A minibinder against a phage transcriptional regulator from Arsenophonus

The surface covered by the binder ran along a helical stretch of the target, an Arsenophonus phage transcriptional regulator, and onto neighboring strands and loops bearing aromatic and lysine side chains. All structures and outcomes here were computed rather than measured, and may be mistaken.

Target sequence: MQIQIKDIKCGDVFYAVKIDGEFPLFNKFIALSQPTEKQVKVKKYKNGYSTTLQSRWYILFDDYLSAKNYWIKNYLNKQITKTMEHVVYLQNQVKKLNNQDDLE

Starting binder: NKKTITLDDILQILEQVRDAVETNDDPEGAKKVARSALRILDNLPPDPKNEGAVKIAKSEAKSFLEKILEDFDGLEDQ

Predicted structure:
Amino acid sequence: MQIQIKDIKCGDVFYAVKIDGEFPLFNKFIALSQPTEKQVKVKKYKNGYSTTLQSRWYILFDDYLSAKNYWIKNYLNKQITKTMEHVVYLQNQVKKLNNQDDLE
Amino acid sequence: NKKTITLDDILQILEQVRDAVETNDDPEGAKKVARSALRILDNLPPDPKNEGAVKIAKSEAKSFLEKILEDFDGLEDQ
């Protein structure tokens, strides 16, 4: 389920998807503090370093599947389409360079 | 009995990975498909007719798949 930052309690595990930006877009965090209205101290589960999460940069979820579905719908499909479009661009460049037998 | 990889093969691999991520509720299933795709990309030499373009496309597909795996790795330490 999507949650708001005020729903987080110190010690909660939650999922965060970046609204915009670069990979990694899909994160699992542990809350290290009570949140303020706009931010909460967190640590990435793997790295052990703490940082401050700004709520305006993320969509937050309390479960994996809700976060995954949001990530797939809003970011993964966009990124894979971009990559596939660049491969198609390469196919077209090969055709322009007189590659007569390469795509059957 | 595939001996080389083409640009069309790379597009199909990317589509298969997308489909696997969308259909697997468990991150381990999706990770397995992405890892398998990386192995195919690493093990099949490029079609010699388009070697340069295939090498570029392989590198970009590999970079994308590694980024997907990085996203899933943050979920694994449970």
């Amino acid at each position: 389920m999507q949650i708001q930052i005020k729903d987080i309690k110190c010690g909660d595990v939650f999922y965060a998807v970046k609204i915009d930006g670069e990979f990694p877009l899909f994160n699992k965090f542990i809350a290290l503090s009570q949140p303020t209205e706009k931010q909460v101290k967190v640590k990435k589960y793997k790295n052990g370093y703490s940082t401050t999460l700004q709520s305006r940069w993320y969509i937050l979820f309390d479960d994996y599947l809700s976060a995954k579905n949001y990530w797939i719908k809003n970011y993964l499909n966009k990124q894979i389409t971009k990559t596939m479009e660049h491969v198609v661009y390469l196919q077209n460049q090969v055709k322009k360079l007189n590659n007569q037998d390469d795509l059957e | 009995n595939k001996k080389t990889i083409t640009l069309d093969d790379i597009l199909q691999i990317l589509e298969q990975v997308r489909d696997a991520v969308e259909t697997n509720d468990d991150p381990e299933g999706a990770k397995k498909v992405a890892r398998s795709a990386l192995r195919i990309l690493d093990n099949l030499p490029p079609d010699p007719k388009n070697e340069g373009a295939v090498k570029i496309a392989k590198s970009e597909a590999k970079s994308f798949l590694e980024k997907i795996l990085e996203d899933f790795d943050g979920l694994e330490d449970q």

The binder had three helices, the first and third making most of the contacts. Each trial altered the working design, the best so far, and was compared with it. Replacements were carried forward only where stated.

The first trial replaced L with R at position 7, in the first helix, where leucine lay against target V87, L90 and Q91. The variant ranked far worse. No reliable bound arrangement emerged, probably because a charged side chain was a poor partner for this largely nonpolar patch.

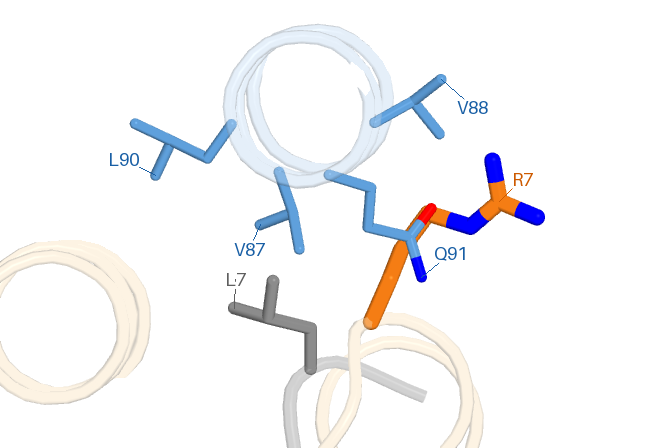
L to R at position 7, overlaid on the earlier pose by target V87, L90 and Q91, with old side chains gray, new ones orange and the target blue. Here and below, any dashes link polar atoms that lie close in one sampled model; the text follows the consensus of the predictions, so the two can differ.

Next came V to I at position 21 and F to L at position 64. The valine had touched target I72 and L76, its backbone hydrogen-bonded to K68; the phenylalanine had met target L76, Q79 and I80. The pair ranked better and became the working design. I21 preserved the valine's contacts, while L64 gave up target L76. Nonpolar shapes may have fitted better, though neither replacement could be credited alone.

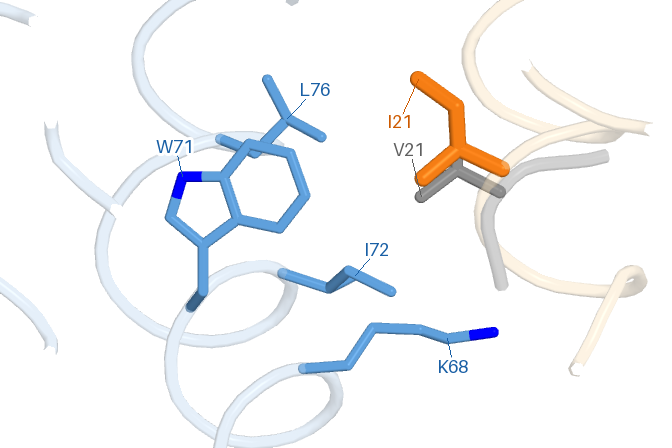
V to I at position 21, near target K68, I72 and L76.

The loop after the first helix then received N to S at position 24 and D to T at position 26. The asparagine's backbone bonded to target K68, and the aspartate had no steady partner. The calculation favored the pair, which was carried forward. S24 kept its bond, and the backbones of binder T26 and E22 gained bonds to target Y64 and K68, respectively, suggesting a better-seated loop.

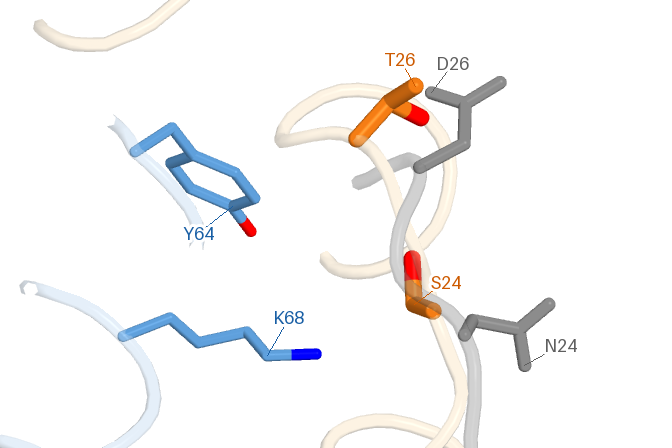
N to S at position 24 and D to T at position 26, with target Y64 and K68.

E to I at position 60, in the third helix, replaced a glutamate hydrogen-bonded to target H86. The ranking hardly moved. Isoleucine rested against target T83 and H86, so nonpolar contact may have offset the lost bond.

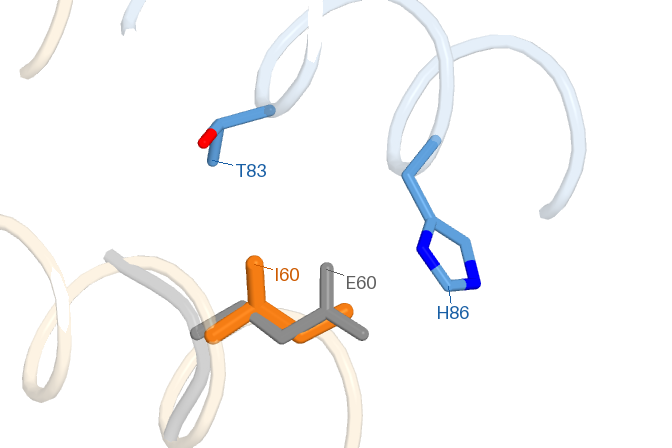
E to I at position 60, beside target T83 and H86.

I to V at position 21 was combined with F to I at position 72. The isoleucine had contacted target K68 and L76, and the phenylalanine target F26, Y64 and W71. This design ranked far worse. The binder shifted, its new I72 only grazed target W71, and backbone bonds to target Y64 and K68 disappeared. Since valine had served in the starting design, losing the aromatic ring was the likelier cause.

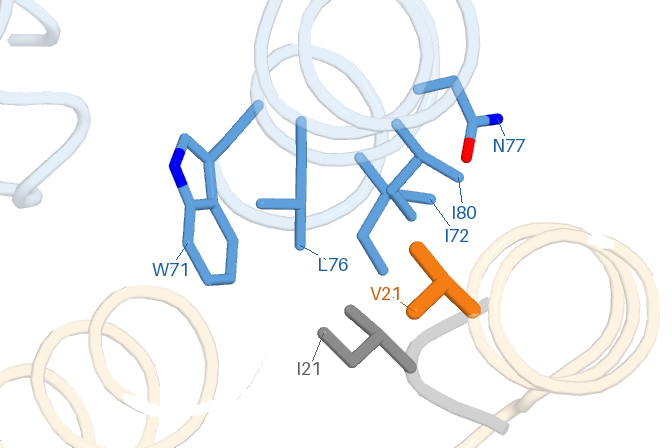
I to V at position 21, near target W71, I72 and L76.

L to V at position 75 shortened a side chain at the end of the third helix, against target Y15, F26, N27 and K28. The calculation had no clear preference. Valine retained those neighbors and added target Y64, apparently still covering the patch.

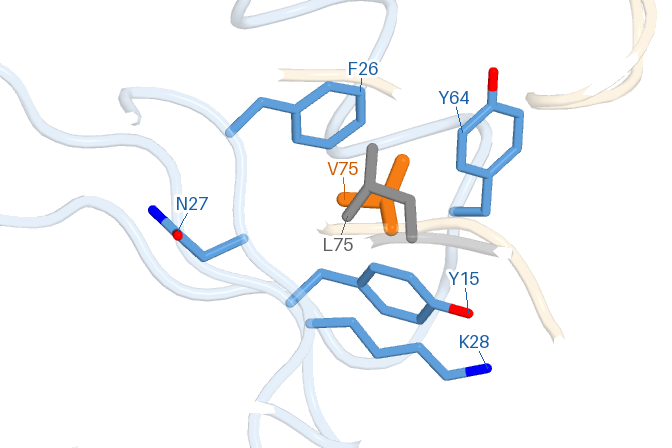
L to V at position 75, among target Y15, F26, N27, K28 and Y64.

Another trial joined E to L at position 22 with A to M at position 53. The glutamate touched target I72 and bonded to K68 through its backbone; the alanine scarcely reached target L90 and V94. The combination was disfavored. L22 kept the same contacts and M53 spread over target L90, Q93 and V94, so the contacts left the decline unexplained.

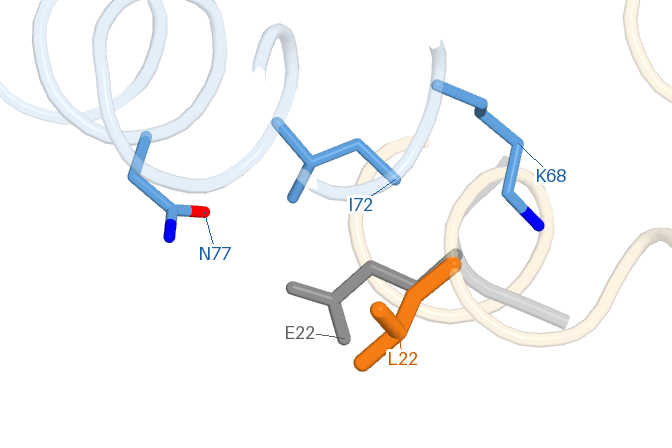
E to L at position 22, near target K68 and I72.

A to S at position 30 and A to T at position 61 altered alanines that brushed target Y64 and T83, respectively. The variant ranked about level. Both new residues remained marginal to the interface, which probably left their hydroxyl groups little to do.

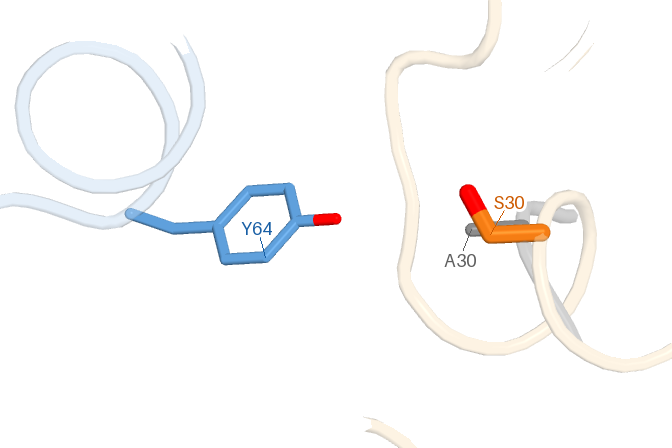
A to S at position 30, beside target Y64.

A to V at position 53 revisited the third-helix alanine just within reach of target L90 and V94. The ranking stayed much the same. Valine made fuller contact with both, but filling this space seemed to offer little.

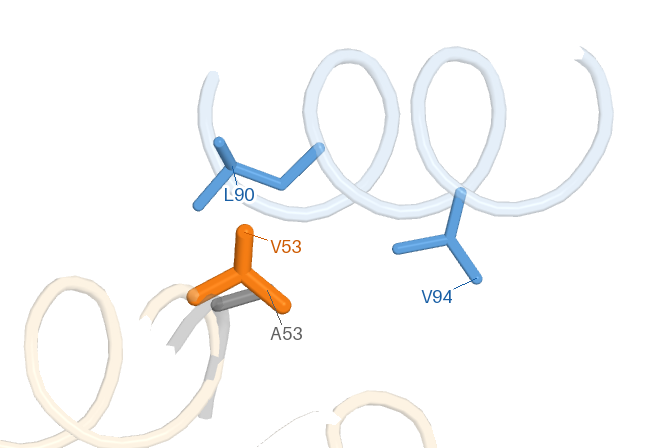
A to V at position 53, with target L90 and V94.

L to Q at position 7 and L to R at position 14 changed first-helix leucines, one against target V87, L90 and Q91, the other against target T83 and M84. The calculation strongly disfavored the pair. It found no dependable placement for the binder, consistent with a need for nonpolar residues on this face, although the two effects were not separated.

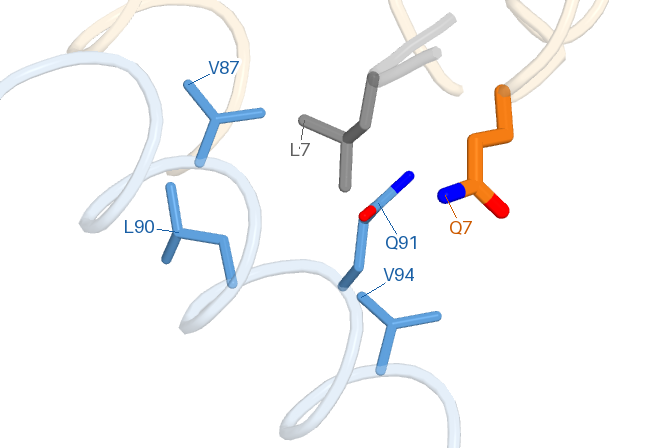
L to Q at position 7, overlaid on the earlier pose by target V87, L90 and Q91.

E to A at position 60 accompanied G to N at position 74. The glutamate bonded to target H86, and the glycine lightly touched target K28, Y45 and K46. Neither design clearly outranked the other. A60 lost its bond, while N74 bonded to target N27, K44 and the F26 backbone. Such bonds may gain little when they merely replace bonds to water.

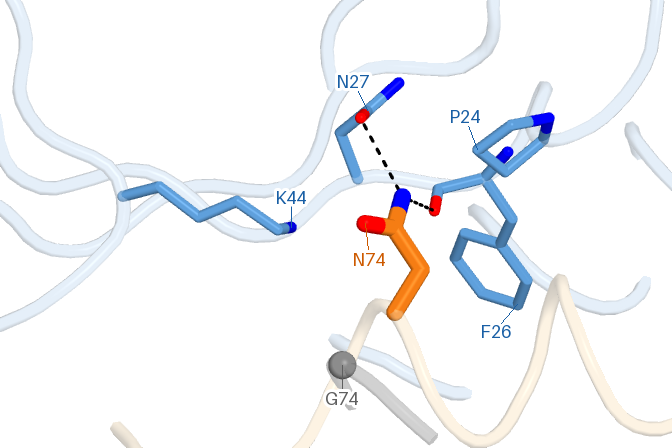
G to N at position 74, with target F26, N27 and K44.

F to Y at position 72 came with Q to H at position 78. The ring sat among target F26, Y64 and W71, and the terminal glutamine skimmed target Y45. The ranking was essentially unchanged. Tyrosine kept the ring contacts and bonded to target Y64, while H78 stayed peripheral, suggesting that either aromatic residue suited position 72.

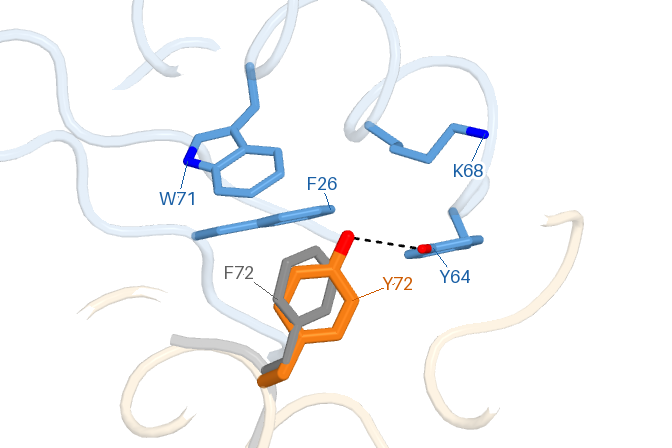
F to Y at position 72, among target F26, Y64 and W71.

D to L at position 71 replaced a third-helix aspartate that touched target F23, P24 and F26 and bonded to the backbone of target L25 and F26. The variant ranked better and became the working design. Leucine gave up those bonds and nestled against target P24, F26 and W71, while binder D73 gained a backbone bond to target K46. Among these rings, a nonpolar side chain probably avoided the cost of stripping water from a charge.

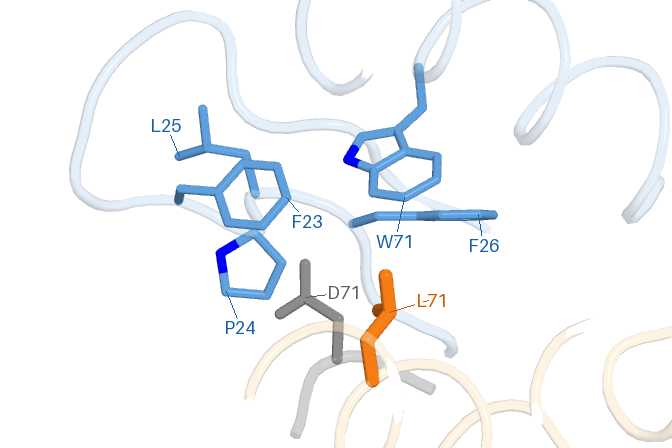
D to L at position 71, near target P24, F26 and W71.

In the loop, D to L at position 25 was paired with T to M at position 26. The aspartate had grazed target Y64 and L65, and the threonine's backbone bonded to Y64. The result ranked much worse. Binder L25 met target L65, but M26 lost the backbone bond, perhaps because the loop's shape changed.

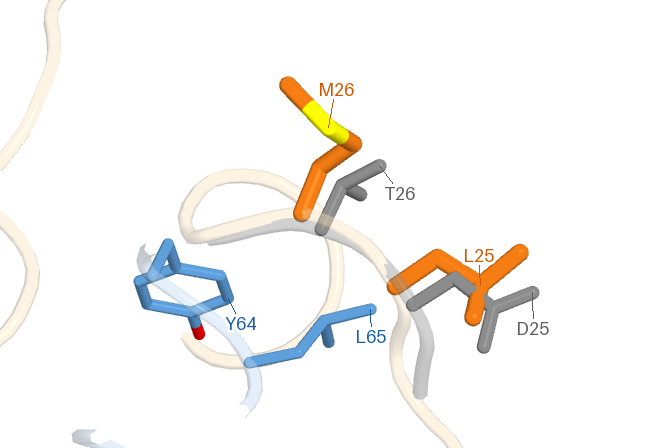
D to L at position 25 and T to M at position 26, with target Y64 and L65.

D to P at position 73 removed an aspartate that held target K46 by a salt bridge and a backbone bond. This was heavily disfavored. No convincing complex was predicted. Proline lacks both the charge and the backbone NH, and may have distorted the third helix.

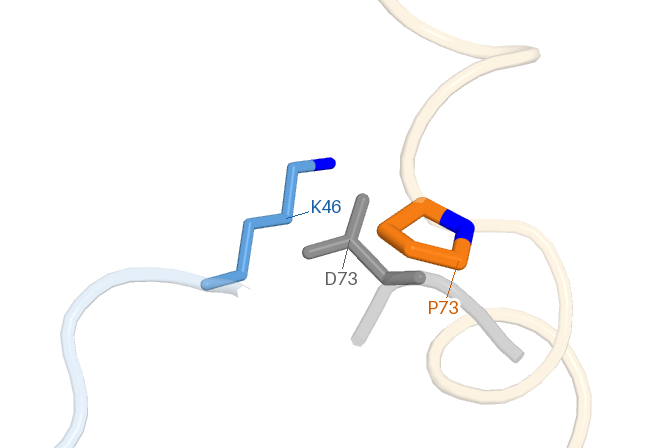
D to P at position 73, overlaid on the earlier pose by target K46.

I to M at position 21 and L to I at position 75 were tried together. The isoleucine contacted target K68 and L76; the leucine lay against target F26, N27, K28 and Y64, its backbone bonded to K28. The pair ranked worse. M21 kept its contacts, whereas I75 lost target N27 and the backbone bond, a possible but unisolated cause.

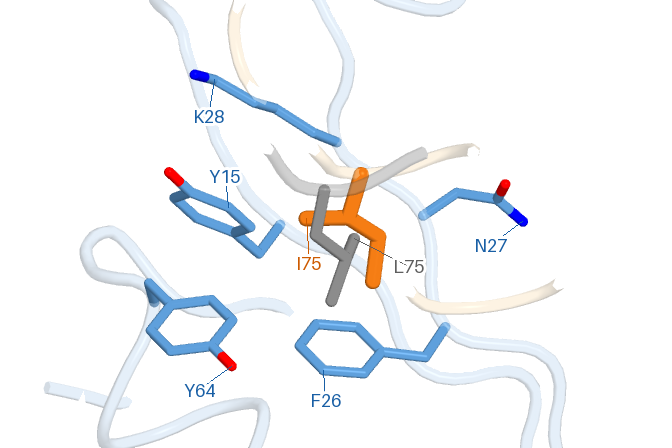
L to I at position 75, near target F26, N27, K28 and Y64.

S to N at position 24 went with P to R at position 27. The serine's backbone bonded to target K68, and the proline, opening the second helix, leaned on target Y64. The calculation sharply disfavored this variant. Both contacts survived, though binder D73 lost its salt bridge to target K46. Asparagine had been present initially, so losing proline's rigidity was a plausible explanation.

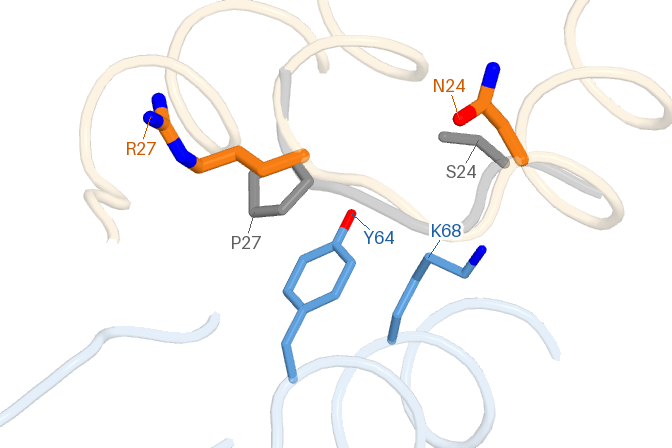
S to N at position 24 and P to R at position 27, with target Y64 and K68.

T to L at position 26 changed only the loop residue whose backbone bonded to target Y64. It ranked far worse. The binder could not be placed reliably. Threonine, like the original aspartate, can cap the start of a helix; leucine and methionine cannot, which may explain the losses seen with both.

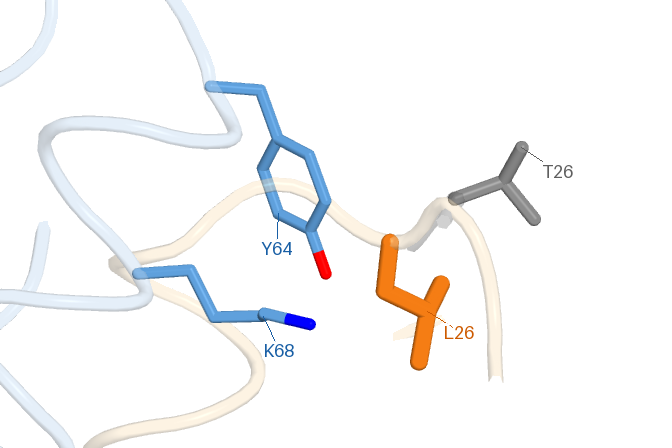
T to L at position 26, overlaid on the earlier pose by target Y64 and K68.

A to S at position 57 was combined with L to A at position 64. The alanine touched target V87, and the leucine target F23, Q79 and I80. The pair ranked far worse. S57 kept its contact, but A64 only brushed target T83, and the binder shifted, losing backbone bonds to target K68. Lost bulk at position 64 was the likelier reason.

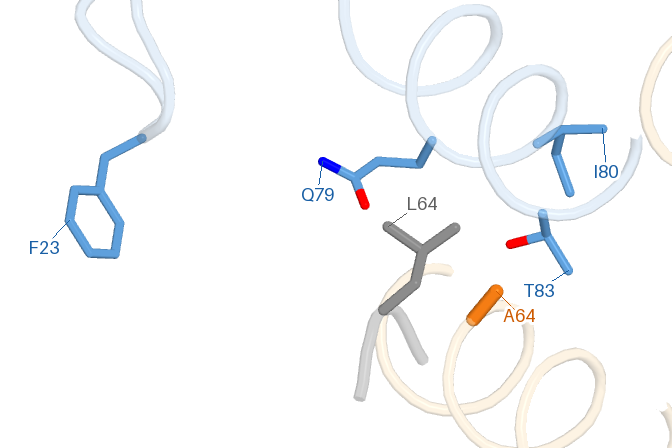
L to A at position 64, near target F23, Q79, I80 and T83.

The best design carried I21, S24, T26, L64 and L71. It ranked far better than the start, with a confidently predicted interface.

Final binder: NKKTITLDDILQILEQVRDAIETSDTPEGAKKVARSALRILDNLPPDPKNEGAVKIAKSEAKSLLEKILELFDGLEDQ

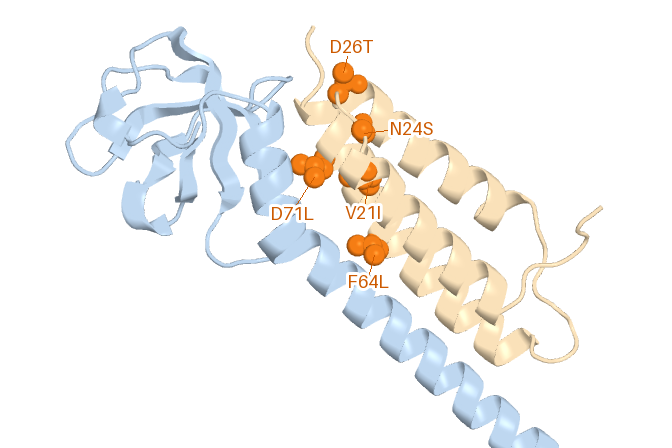
The final complex, with the target pale blue, the binder pale orange and side chains differing from the start as orange spheres.

The predictions favored a nonpolar face along the target helix, with binder L7, L11 and L14 covering target T83 through Q91, I21 against target L76 and a sizable nonpolar residue at position 64. Near target F26, Y64 and W71, they preferred leucine to aspartate at binder position 71, and accepted phenylalanine or tyrosine at 72 and leucine or valine at 75. They also favored keeping binder S24, T26 and P27 beside target Y64 and K68, and binder D73 opposite target K46. Extra contacts from positions 53, 60 and 74 brought no clear gain. The replacements to avoid, by these predictions, were a charge at position 7, a large nonpolar residue at 26, proline at 73 and, less certainly, smaller side chains at 64 and 72.